# Shaping a nanobody to a peptidoglycan binding-like domain

An aspartate on one of the target's helices meets a histidine, a phenylalanine and a lysine of the starting binder all at once. The target is a peptidoglycan binding-like domain-containing protein from the unclassified Parcubacteria group, and the binder is a nanobody. Every structure and binding outcome here is a computed prediction, with no experiment behind it.

Target sequence: MGESICTDEYLKEYIKYGRKNNPEEVTKLQEFLNNYMGEALPLTGFYGQLTREAVNRFQVRYSDEVLVPWLPYGLQSATTPTGYVYKTTKRWINMLVCSVLNLPIPPLP

Starting nanobody: QVQLQESGGGLVQPGGSLRLSCAASGSISSNYHVGWYRQAPGKQREPVAISFSSGSIDYAEPVKGRFTISRDNAQNKVYLQMNSLKPEDTAVYYCWLVLKSNYRLSWGQGTQVTVSS

Co-folded model of the target and the binder:
Amino acid sequence: MGESICTDEYLKEYIKYGRKNNPEEVTKLQEFLNNYMGEALPLTGFYGQLTREAVNRFQVRYSDEVLVPWLPYGLQSATTPTGYVYKTTKRWINMLVCSVLNLPIPPLP
Amino acid sequence: QVQLQESGGGLVQPGGSLRLSCAASGSISSNYHVGWYRQAPGKQREPVAISFSSGSIDYAEPVKGRFTISRDNAQNKVYLQMNSLKPEDTAVYYCWLVLKSNYRLSWGQGTQVTVSS
Repeated sequence: MGESICTDEYLKEYIKYGRKNNPEEVTKLQEFLNNYMGEALPLTGFYGQLTREAVNRFQVRYSDEVLVPWLPYGLQSATTPTGYVYKTTKRWINMLVCSVLNLPIPPLP
Repeated sequence: QVQLQESGGGLVQPGGSLRLSCAASGSISSNYHVGWYRQAPGKQREPVAISFSSGSIDYAEPVKGRFTISRDNAQNKVYLQMNSLKPEDTAVYYCWLVLKSNYRLSWGQGTQVTVSS
């Protein structure tokens, strides 16, 4: 999966529905979801409904790593995805792309 | 429900060590996530360390390399070994536990750690 050449975070910015997102970052997210989750997203650079639904599936698949840390801050369940590529979700994507980064728990909330 | 009680807090000089304990009551198996969050005065509660039911462990950056979380499933206890303590570690430390079966959250009442000369 390309681990041998990684030296930096794959995603550098947060990606949230309803905000101005960097199209290059959204395209990289869509590529990641296609490659690691078997999604079939068009590489539009736009964070629309299809991409959000794919992020939701990713968050449920990795709920221990990306959702559980939010339970202390009012998340209803570790099976309730947020659809946001925010602190824990971004961290986990970057770790899956480059495990040698060994990223810590981000500052929460 | 699971009830949690922390112990082992106190006053310690910079560079010192403390070991916090968290005793869980109830029927506890290895199917829970458990961890430590802390809250300094005037700040929001923040993660310190999480021990997942899988055996995986994650640490927050400020404590990585200095703190070690461990668990004793036979005694239903969770520990936080805190070495090389700094004044910035001063906070109330809360144990929490999440049952993997239903993701229900339990908190302890907290134990004060004060790092000061």

Numbering runs sequentially along each chain and follows no antibody scheme. The aspartate is the target's Asp64, and its helix continues through Glu65, Val68, Pro69 and Leu71 into a loop carrying Pro72 and Tyr73. Nearby on the target lie helical Arg91 and Trp92 and a tail containing Ile105. The nanobody meets this site with its framework and three binding loops, CDR1, CDR2 and CDR3. Each round mutates the best design so far and is compared with it.

## Round 1: F52I + D58N + V98L

In predicted binding, F52I + D58N + V98L is a large step backward from the starting design. In CDR2, Phe52 originally rests against target Asp64, and Asp58 forms a salt bridge with target Arg91. In CDR3, Val98 touches target Leu71. The mutations remove a ring and a charge and add bulk, but the variant cannot be placed reliably, so its new contacts are unknown.

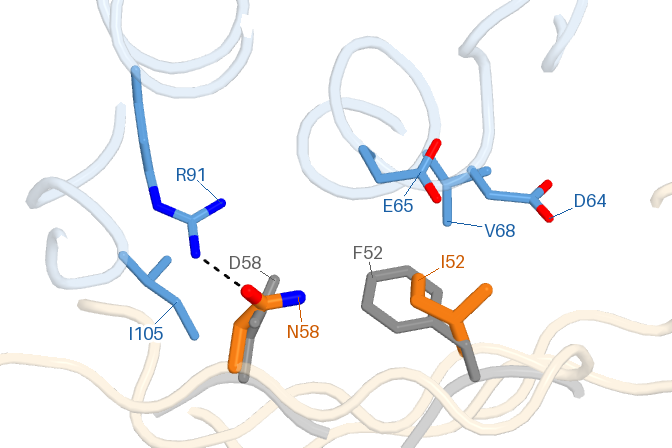
D58N and F52I near target Asp64, Arg91 and Ile105, with old side chains gray, new ones orange and target residues blue. Here and below, any dashes link polar atoms that lie close in one sampled model; the discussion ignores those that don't recur across predictions.

## Round 2: D58E + Y103G + L105D

The affinity prediction for D58E + Y103G + L105D is a steep decline. No trustworthy complex emerges. Glu58 keeps the binder's charge, but glycine deletes the CDR3 ring that covers target Val68, Leu71 and Ala78. Binder Asp105 also brings a charge near target Leu71 and Pro72, a nonpolar surface that probably offers it little.

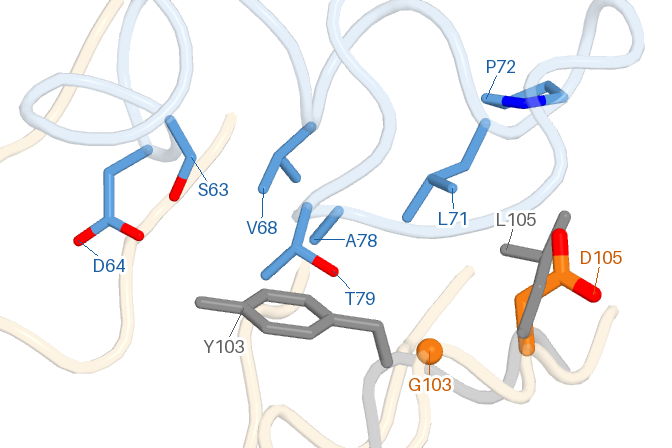
Y103G and L105D near target Val68, Leu71, Pro72 and Ala78.

## Round 3: Y59R + W96T

With Y59R + W96T, the binder is predicted to hold the target far less tightly. Binder Tyr59 makes a backbone-to-backbone hydrogen bond with target Ile105, which arginine could in principle keep. Threonine, however, is much smaller than the CDR3 tryptophan lying against target Val68. Lost packing is plausible, though the binding geometry is too uncertain to confirm it.

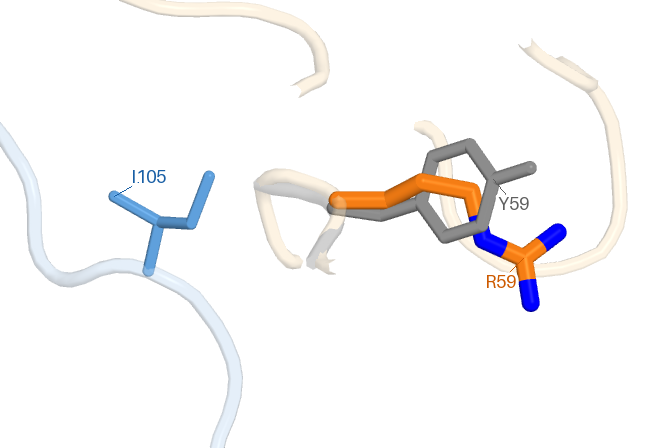
Y59R near target Ile105, with the variant laid onto the earlier design's pose.

## Round 4: D58N + V98R + Y103M

Computed affinity following D58N + V98R + Y103M turns out much lower. The model finds no dependable arrangement. Binder Asn58 cannot form the salt bridge to target Arg91, while CDR3 gains a long charged side chain and loses a ring. Those CDR3 changes look poorly suited to the greasy patch at target Val68 and Leu71.

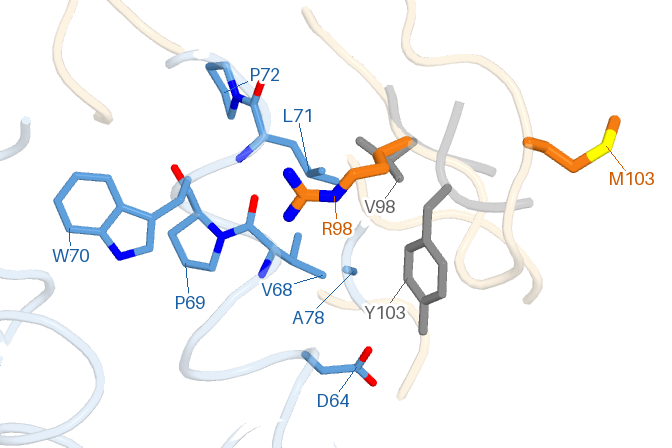
Y103M and V98R near target Val68, Leu71 and Ala78, laid onto the earlier design's pose.

## Round 5: F52L + Y59R + L105I

Applied to the best design so far, F52L + Y59R + L105I strongly disfavors predicted binding. Both CDR2 mutations remove aromatic rings, one beside target Asp64 and one at the backbone link to target Ile105. The third reshapes a CDR3 leucine that only grazes the target. With the complex unresolved, their effects cannot be separated.

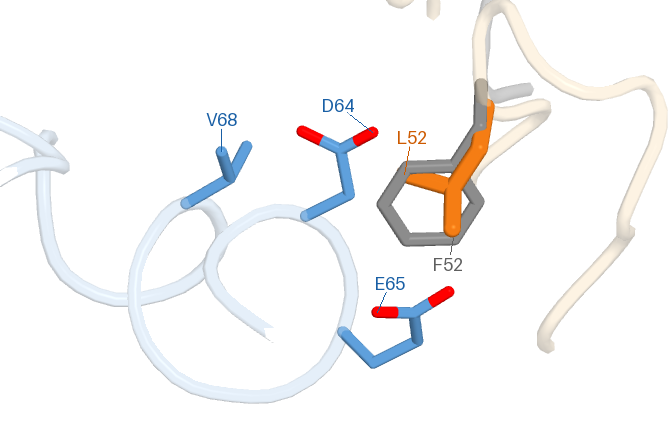
F52L near target Asp64, Glu65 and Val68.

## Round 6: F52R + D58G + Y59M

Introducing F52R + D58G + Y59M sharply decreases the modelled affinity. Binder Arg52 might seem a natural partner for target Asp64, but no credible docking shows such a pair. CDR2 loses two rings and the side chain contacting target Arg91 and Ile105, which may outweigh any new attraction.

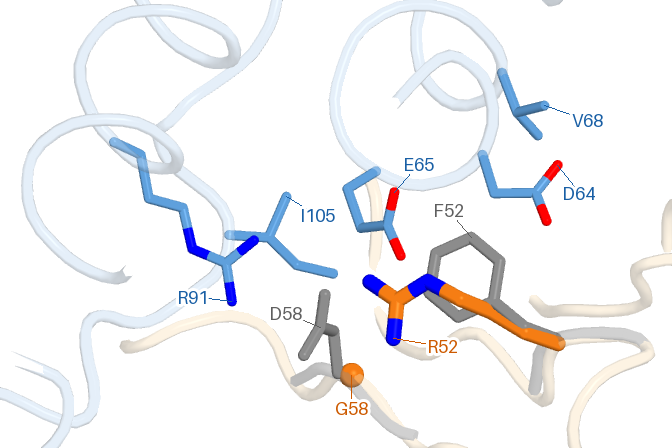
F52R and D58G near target Asp64, Glu65, Arg91 and Ile105, laid onto the earlier design's pose.

## Round 7: H33V + S56R + D58I

In predicted binding, H33V + S56R + D58I improves on the starting design, and all three mutations are carried forward. In CDR1, Val33 gives up histidine's hydrogen bond to target Asp64 but still touches Val68. In CDR2, Ser56 has no lasting contact, whereas Arg56 lies against target Trp92 and pairs with Glu65, although it approaches the like-charged Arg91.

Binder Ile58 trades the salt bridge for packing against target Arg91 and keeps touching Ile105. An arginine's hydrocarbon stem can serve as a nonpolar surface. Binder Phe52 also reaches target Glu65, and binder Val98 reaches target Val68. Broader packing may explain the gain, but no single mutation can claim it.

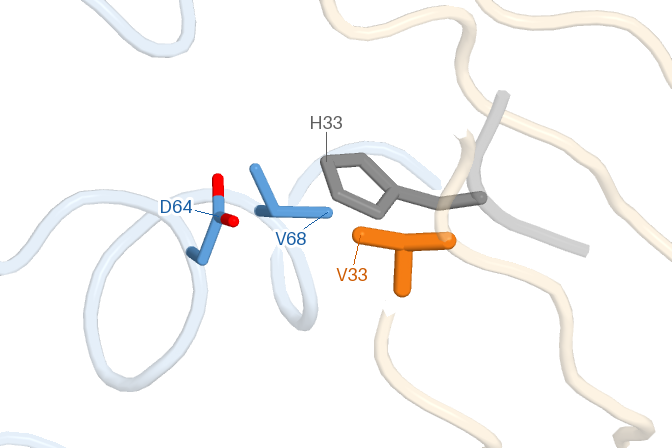
H33V near target Asp64 and Val68.

## Round 8: V34T + S53A + L99P

The affinity prediction for V34T + S53A + L99P is an improvement, and this becomes the best design so far. Binder positions 34 (CDR1) and 99 (CDR3) make no sustained target contact before or after, and position 53 (CDR2) only brushes target Asp64. The new contact is elsewhere: binder Tyr103 now hydrogen-bonds to that aspartate. Proline restricts the backbone and might settle CDR3, but this is an inference.

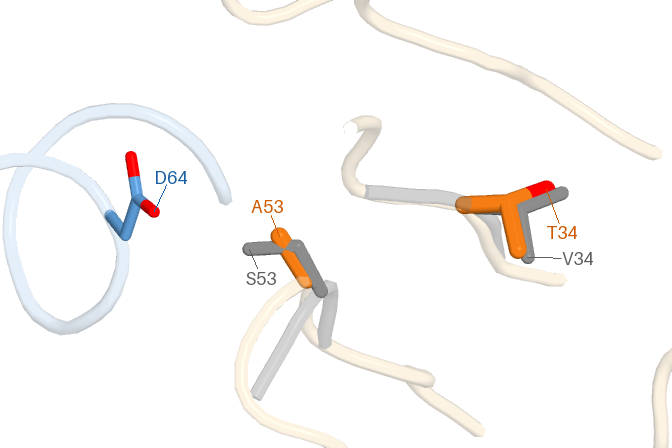
S53A and V34T, with target Asp64.

## Round 9: V33N + F52E + V98F

With V33N + F52E + V98F, the binder is expected to bind much more weakly. Its placement is uncertain, but the chemistry suggests reasons. Binder Glu52 puts a negative charge where phenylalanine touches target Asp64 and Glu65. Around target Val68, one binder valine turns polar and the other becomes a bulky ring.

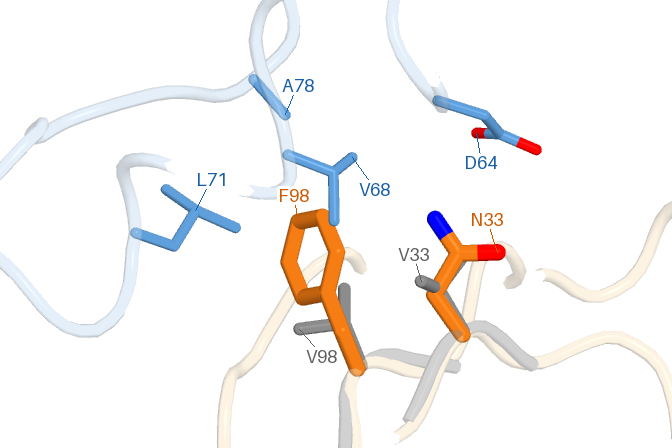
V98F and V33N near target Asp64, Val68 and Leu71, laid onto the earlier design's pose.

## Round 10: F52L + Y59R + V98L

Predicted affinity following F52L + Y59R + V98L turns out far lower. All three new residues keep their predecessors' partners, and the framework even gains contacts. However, binder Arg56 loses its salt bridge to target Glu65, binder Val33 leaves target Val68, and binder Arg45 loses its hydrogen bond to target Pro72. The mutations may shift how the whole nanobody sits.

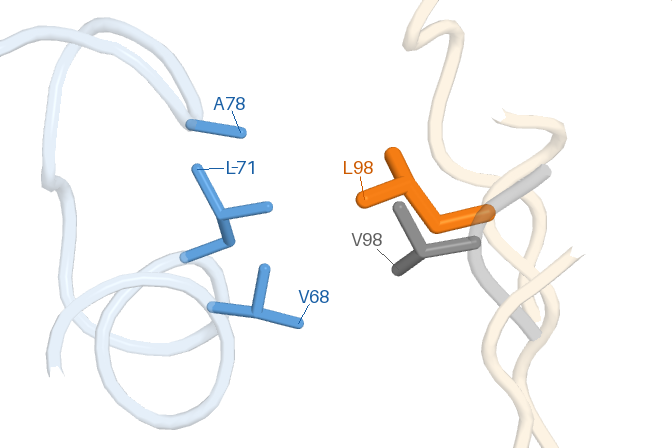
V98L near target Val68, Leu71 and Ala78.

## Round 11: Y59I + W96G

Applied to the best design so far, Y59I + W96G heavily disfavors computed binding. No reliable complex is obtained. Binder Trp96 spans target Val68 and Pro72, and glycine would leave that space empty. As in round 3, though, the tryptophan and binder Tyr59 change together, so either could be responsible.

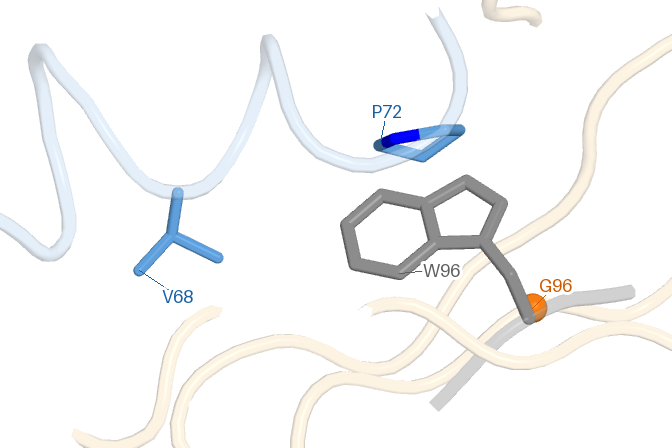
W96G near target Val68 and Pro72, laid onto the earlier design's pose.

## Round 12: I50V + Y59D + Y103F

Introducing I50V + Y59D + Y103F greatly decreases predicted affinity. In CDR2, the shorter Val50 still touches target Ile105 but no longer reaches Pro69, while Asp59 preserves the backbone bond. Binder Phe103 keeps target Val68 and Ala78 and adds Thr79, but it lacks the hydroxyl that bonds to Asp64. Removing a methyl and a hydroxyl thus costs two contacts, which may contribute to the drop.

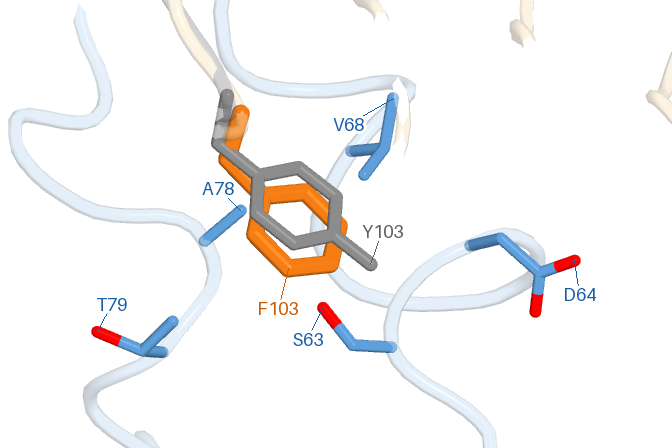
Y103F near target Asp64, Val68, Ala78 and Thr79.

## Round 13: R56K + V98Y

In modelled binding, R56K + V98Y is a large step backward. Binder Lys56 keeps the positive charge yet holds neither target Glu65 nor Trp92, so charge alone seems insufficient here. Binder Tyr98 extends to target Ala78, while binder Tyr103 loses target Val68 and its hydrogen bond to Asp64. The added ring may crowd its neighbor.

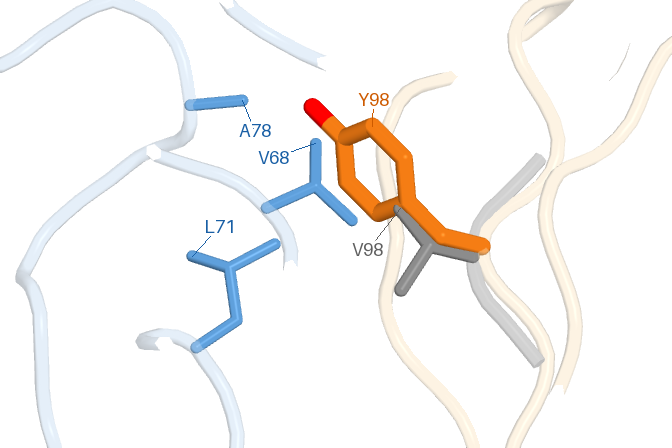
V98Y near target Val68, Leu71 and Ala78.

## Round 14: I50L + R56S + Y103F

The affinity prediction for I50L + R56S + Y103F is a severe decline. Binder Leu50 retains target Pro69 and Ile105, but Ser56 is too short to keep target Glu65 and Trp92. Binder Phe103 now touches only target Ala78. The framework contacts rearrange, with gains at Tyr37 and Gln44 that apparently cannot offset these losses.

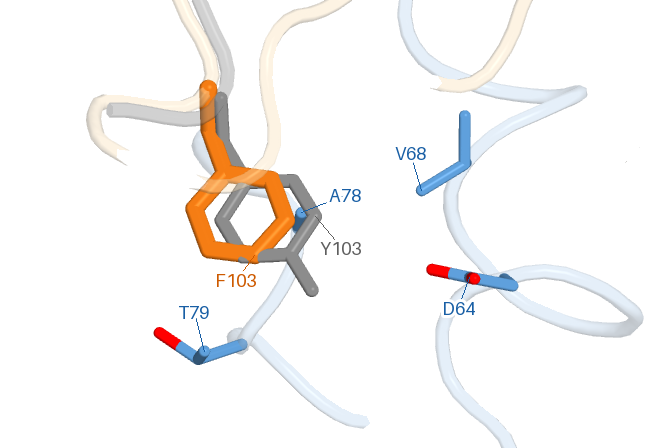
Y103F near target Asp64, Val68 and Ala78.

## Round 15: K100R + Y103L + L105K

With K100R + Y103L + L105K, the binder is predicted to bind far less tightly. The model cannot settle on a complex. Binder Lys100 and Tyr103 supply a salt bridge and a hydrogen bond to target Asp64. Arginine might keep the first, but leucine cannot make the second. Binder Lys105 also puts a charge where leucine now contacts nonpolar target Leu71 and Pro72.

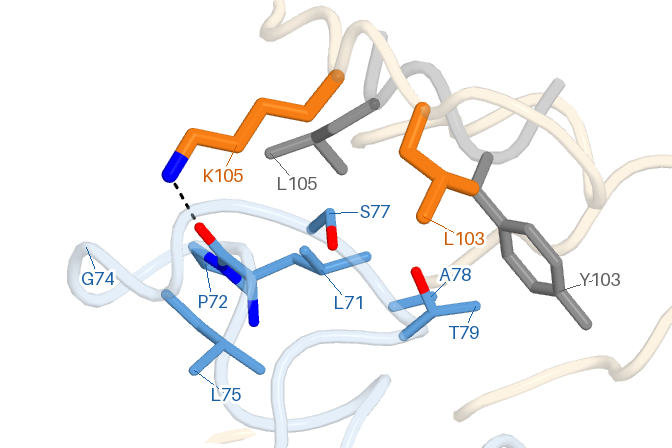
Y103L and L105K near target Leu71, Pro72 and Ala78.

## Round 16: V33H + R56S + I58L

Computed affinity following V33H + R56S + I58L turns out much lower. Binder His33 recovers its hydrogen bond to target Asp64, and Leu58 keeps isoleucine's partners. Binder Ser56 again lets go of target Glu65 and Trp92, and binder Val98 slips off target Val68. The restored hydrogen bond does not appear to compensate.

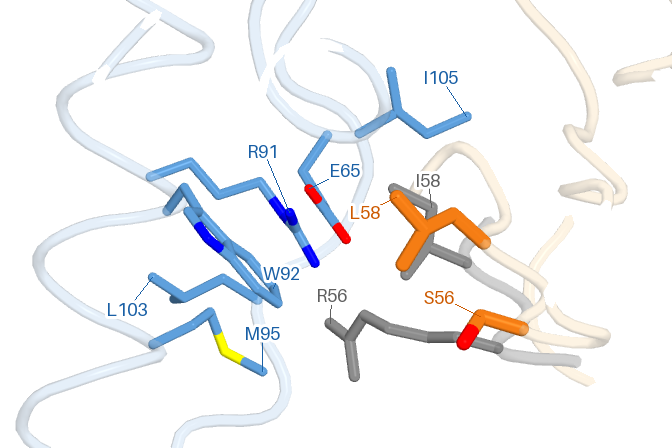
I58L and R56S near target Glu65, Arg91, Trp92 and Ile105.

## Round 17: I58S + Y103V

Applied to the best design so far, I58S + Y103V disfavors predicted binding. Binder Ser58 replaces packing against target Arg91 with a hydrogen bond and still touches Ile105. Binder Val103 retains target Ala78 but loses Val68 and the bond to Asp64, and binder Trp96 parts from target Pro72. Smaller side chains probably leave the site less well filled.

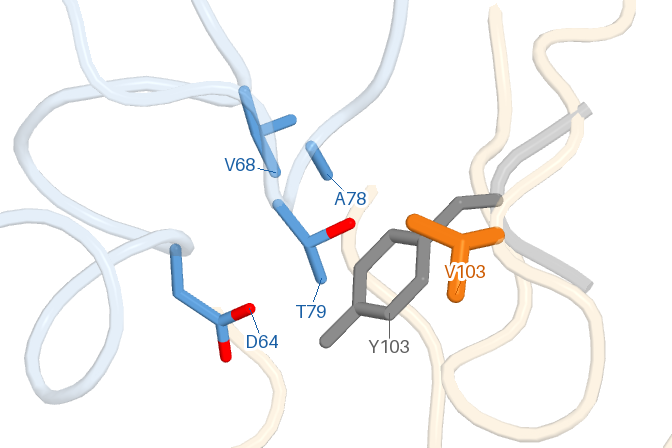
Y103V near target Asp64, Val68 and Ala78.

## Round 18: R56L + Y59F

Introducing R56L + Y59F increases predicted affinity, and both mutations are kept. Binder Leu56 stays against target Trp92, giving up the salt bridge to Glu65 but also removing the like charge beside Arg91. Since serine and lysine both miss the tryptophan, that contact may matter more than the salt bridge. Binder Phe59 preserves both the ring and the backbone bond to target Ile105. Either mutation could supply the gain.

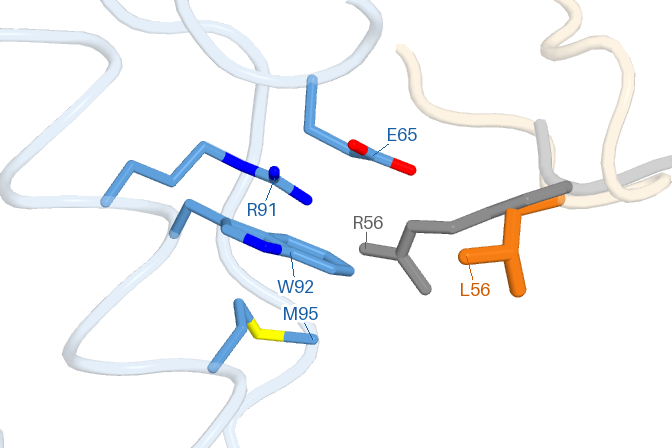
R56L near target Glu65, Arg91 and Trp92.

## Round 19: I58L + Y103M + L105I

In predicted binding, I58L + Y103M + L105I is a step backward. Binder Leu58 keeps its partners, but Met103 loses target Asp64 and Val68, and binder Ile105 loses target Pro72. Binder Trp96 and Val98 also shed contacts with target Pro72 and Val68, respectively. CDR3 seems to fit less closely even though the new residues are all hydrophobic.

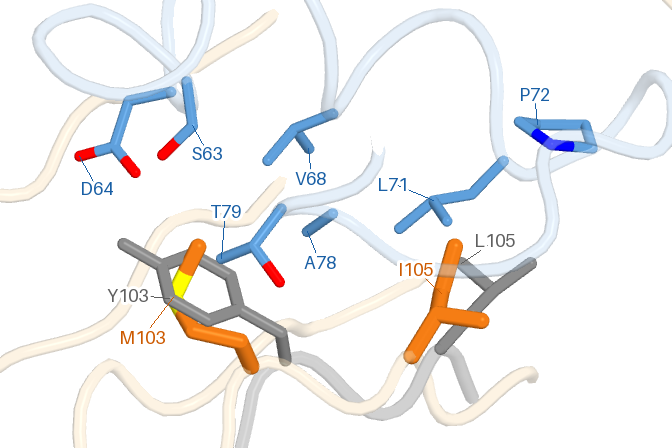
Y103M and L105I near target Asp64, Val68, Leu71 and Pro72.

## What this target wants from a binder

The best design overall comes from round 18 and carries H33V + V34T + S53A + S56L + D58I + Y59F + L99P. It is predicted to bind far better than the starting nanobody, with a confidently modelled interface.

Final nanobody: QVQLQESGGGLVQPGGSLRLSCAASGSISSNYVTGWYRQAPGKQREPVAISFASGLIIFAEPVKGRFTISRDNAQNKVYLQMNSLKPEDTAVYYCWLVPKSNYRLSWGQGTQVTVSS

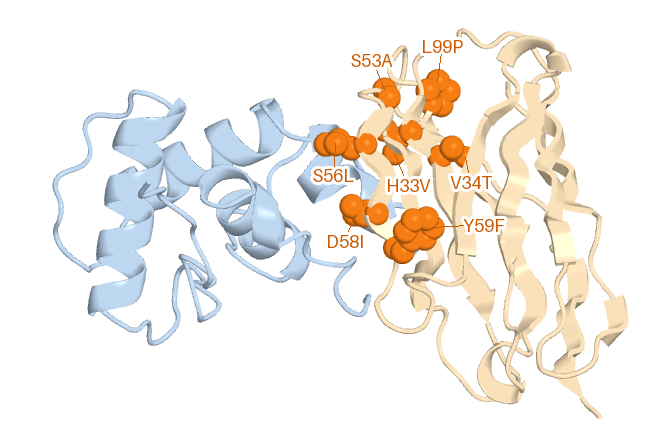
The whole final complex, with the target pale blue, the binder pale orange and side chains that differ from the start as orange spheres.

Because the mutations come in groups, preferences at individual positions remain inferences. At target Asp64, the predictions favor a salt bridge from binder Lys100, a hydrogen bond from Tyr103 and the ring of Phe52 alongside. Across target Val68, Pro69, Leu71 and Pro72, they favor a fitted nonpolar surface from the binder: small valines at 33 and 98, a large tryptophan at 96, Ile50 and Leu105.

Around target Arg91, Trp92 and Ile105, they favor hydrophobic binder residues, Leu56 and Ile58, even at the expense of salt bridges. Binder position 59 bonds through its backbone, yet only aromatic residues appear there in improved designs, a preference the contacts do not explain. The framework completes the interface, with Tyr37, Arg45 and Pro47 at target Pro72 and Tyr73, and Glu61 and Lys64 along the target's tail.

The predictions argue against replacing binder Phe52 or Tyr103, shrinking Trp96, enlarging Val98, giving up contact with target Trp92, or bringing charges onto the nonpolar patch at target Leu71 and Pro72.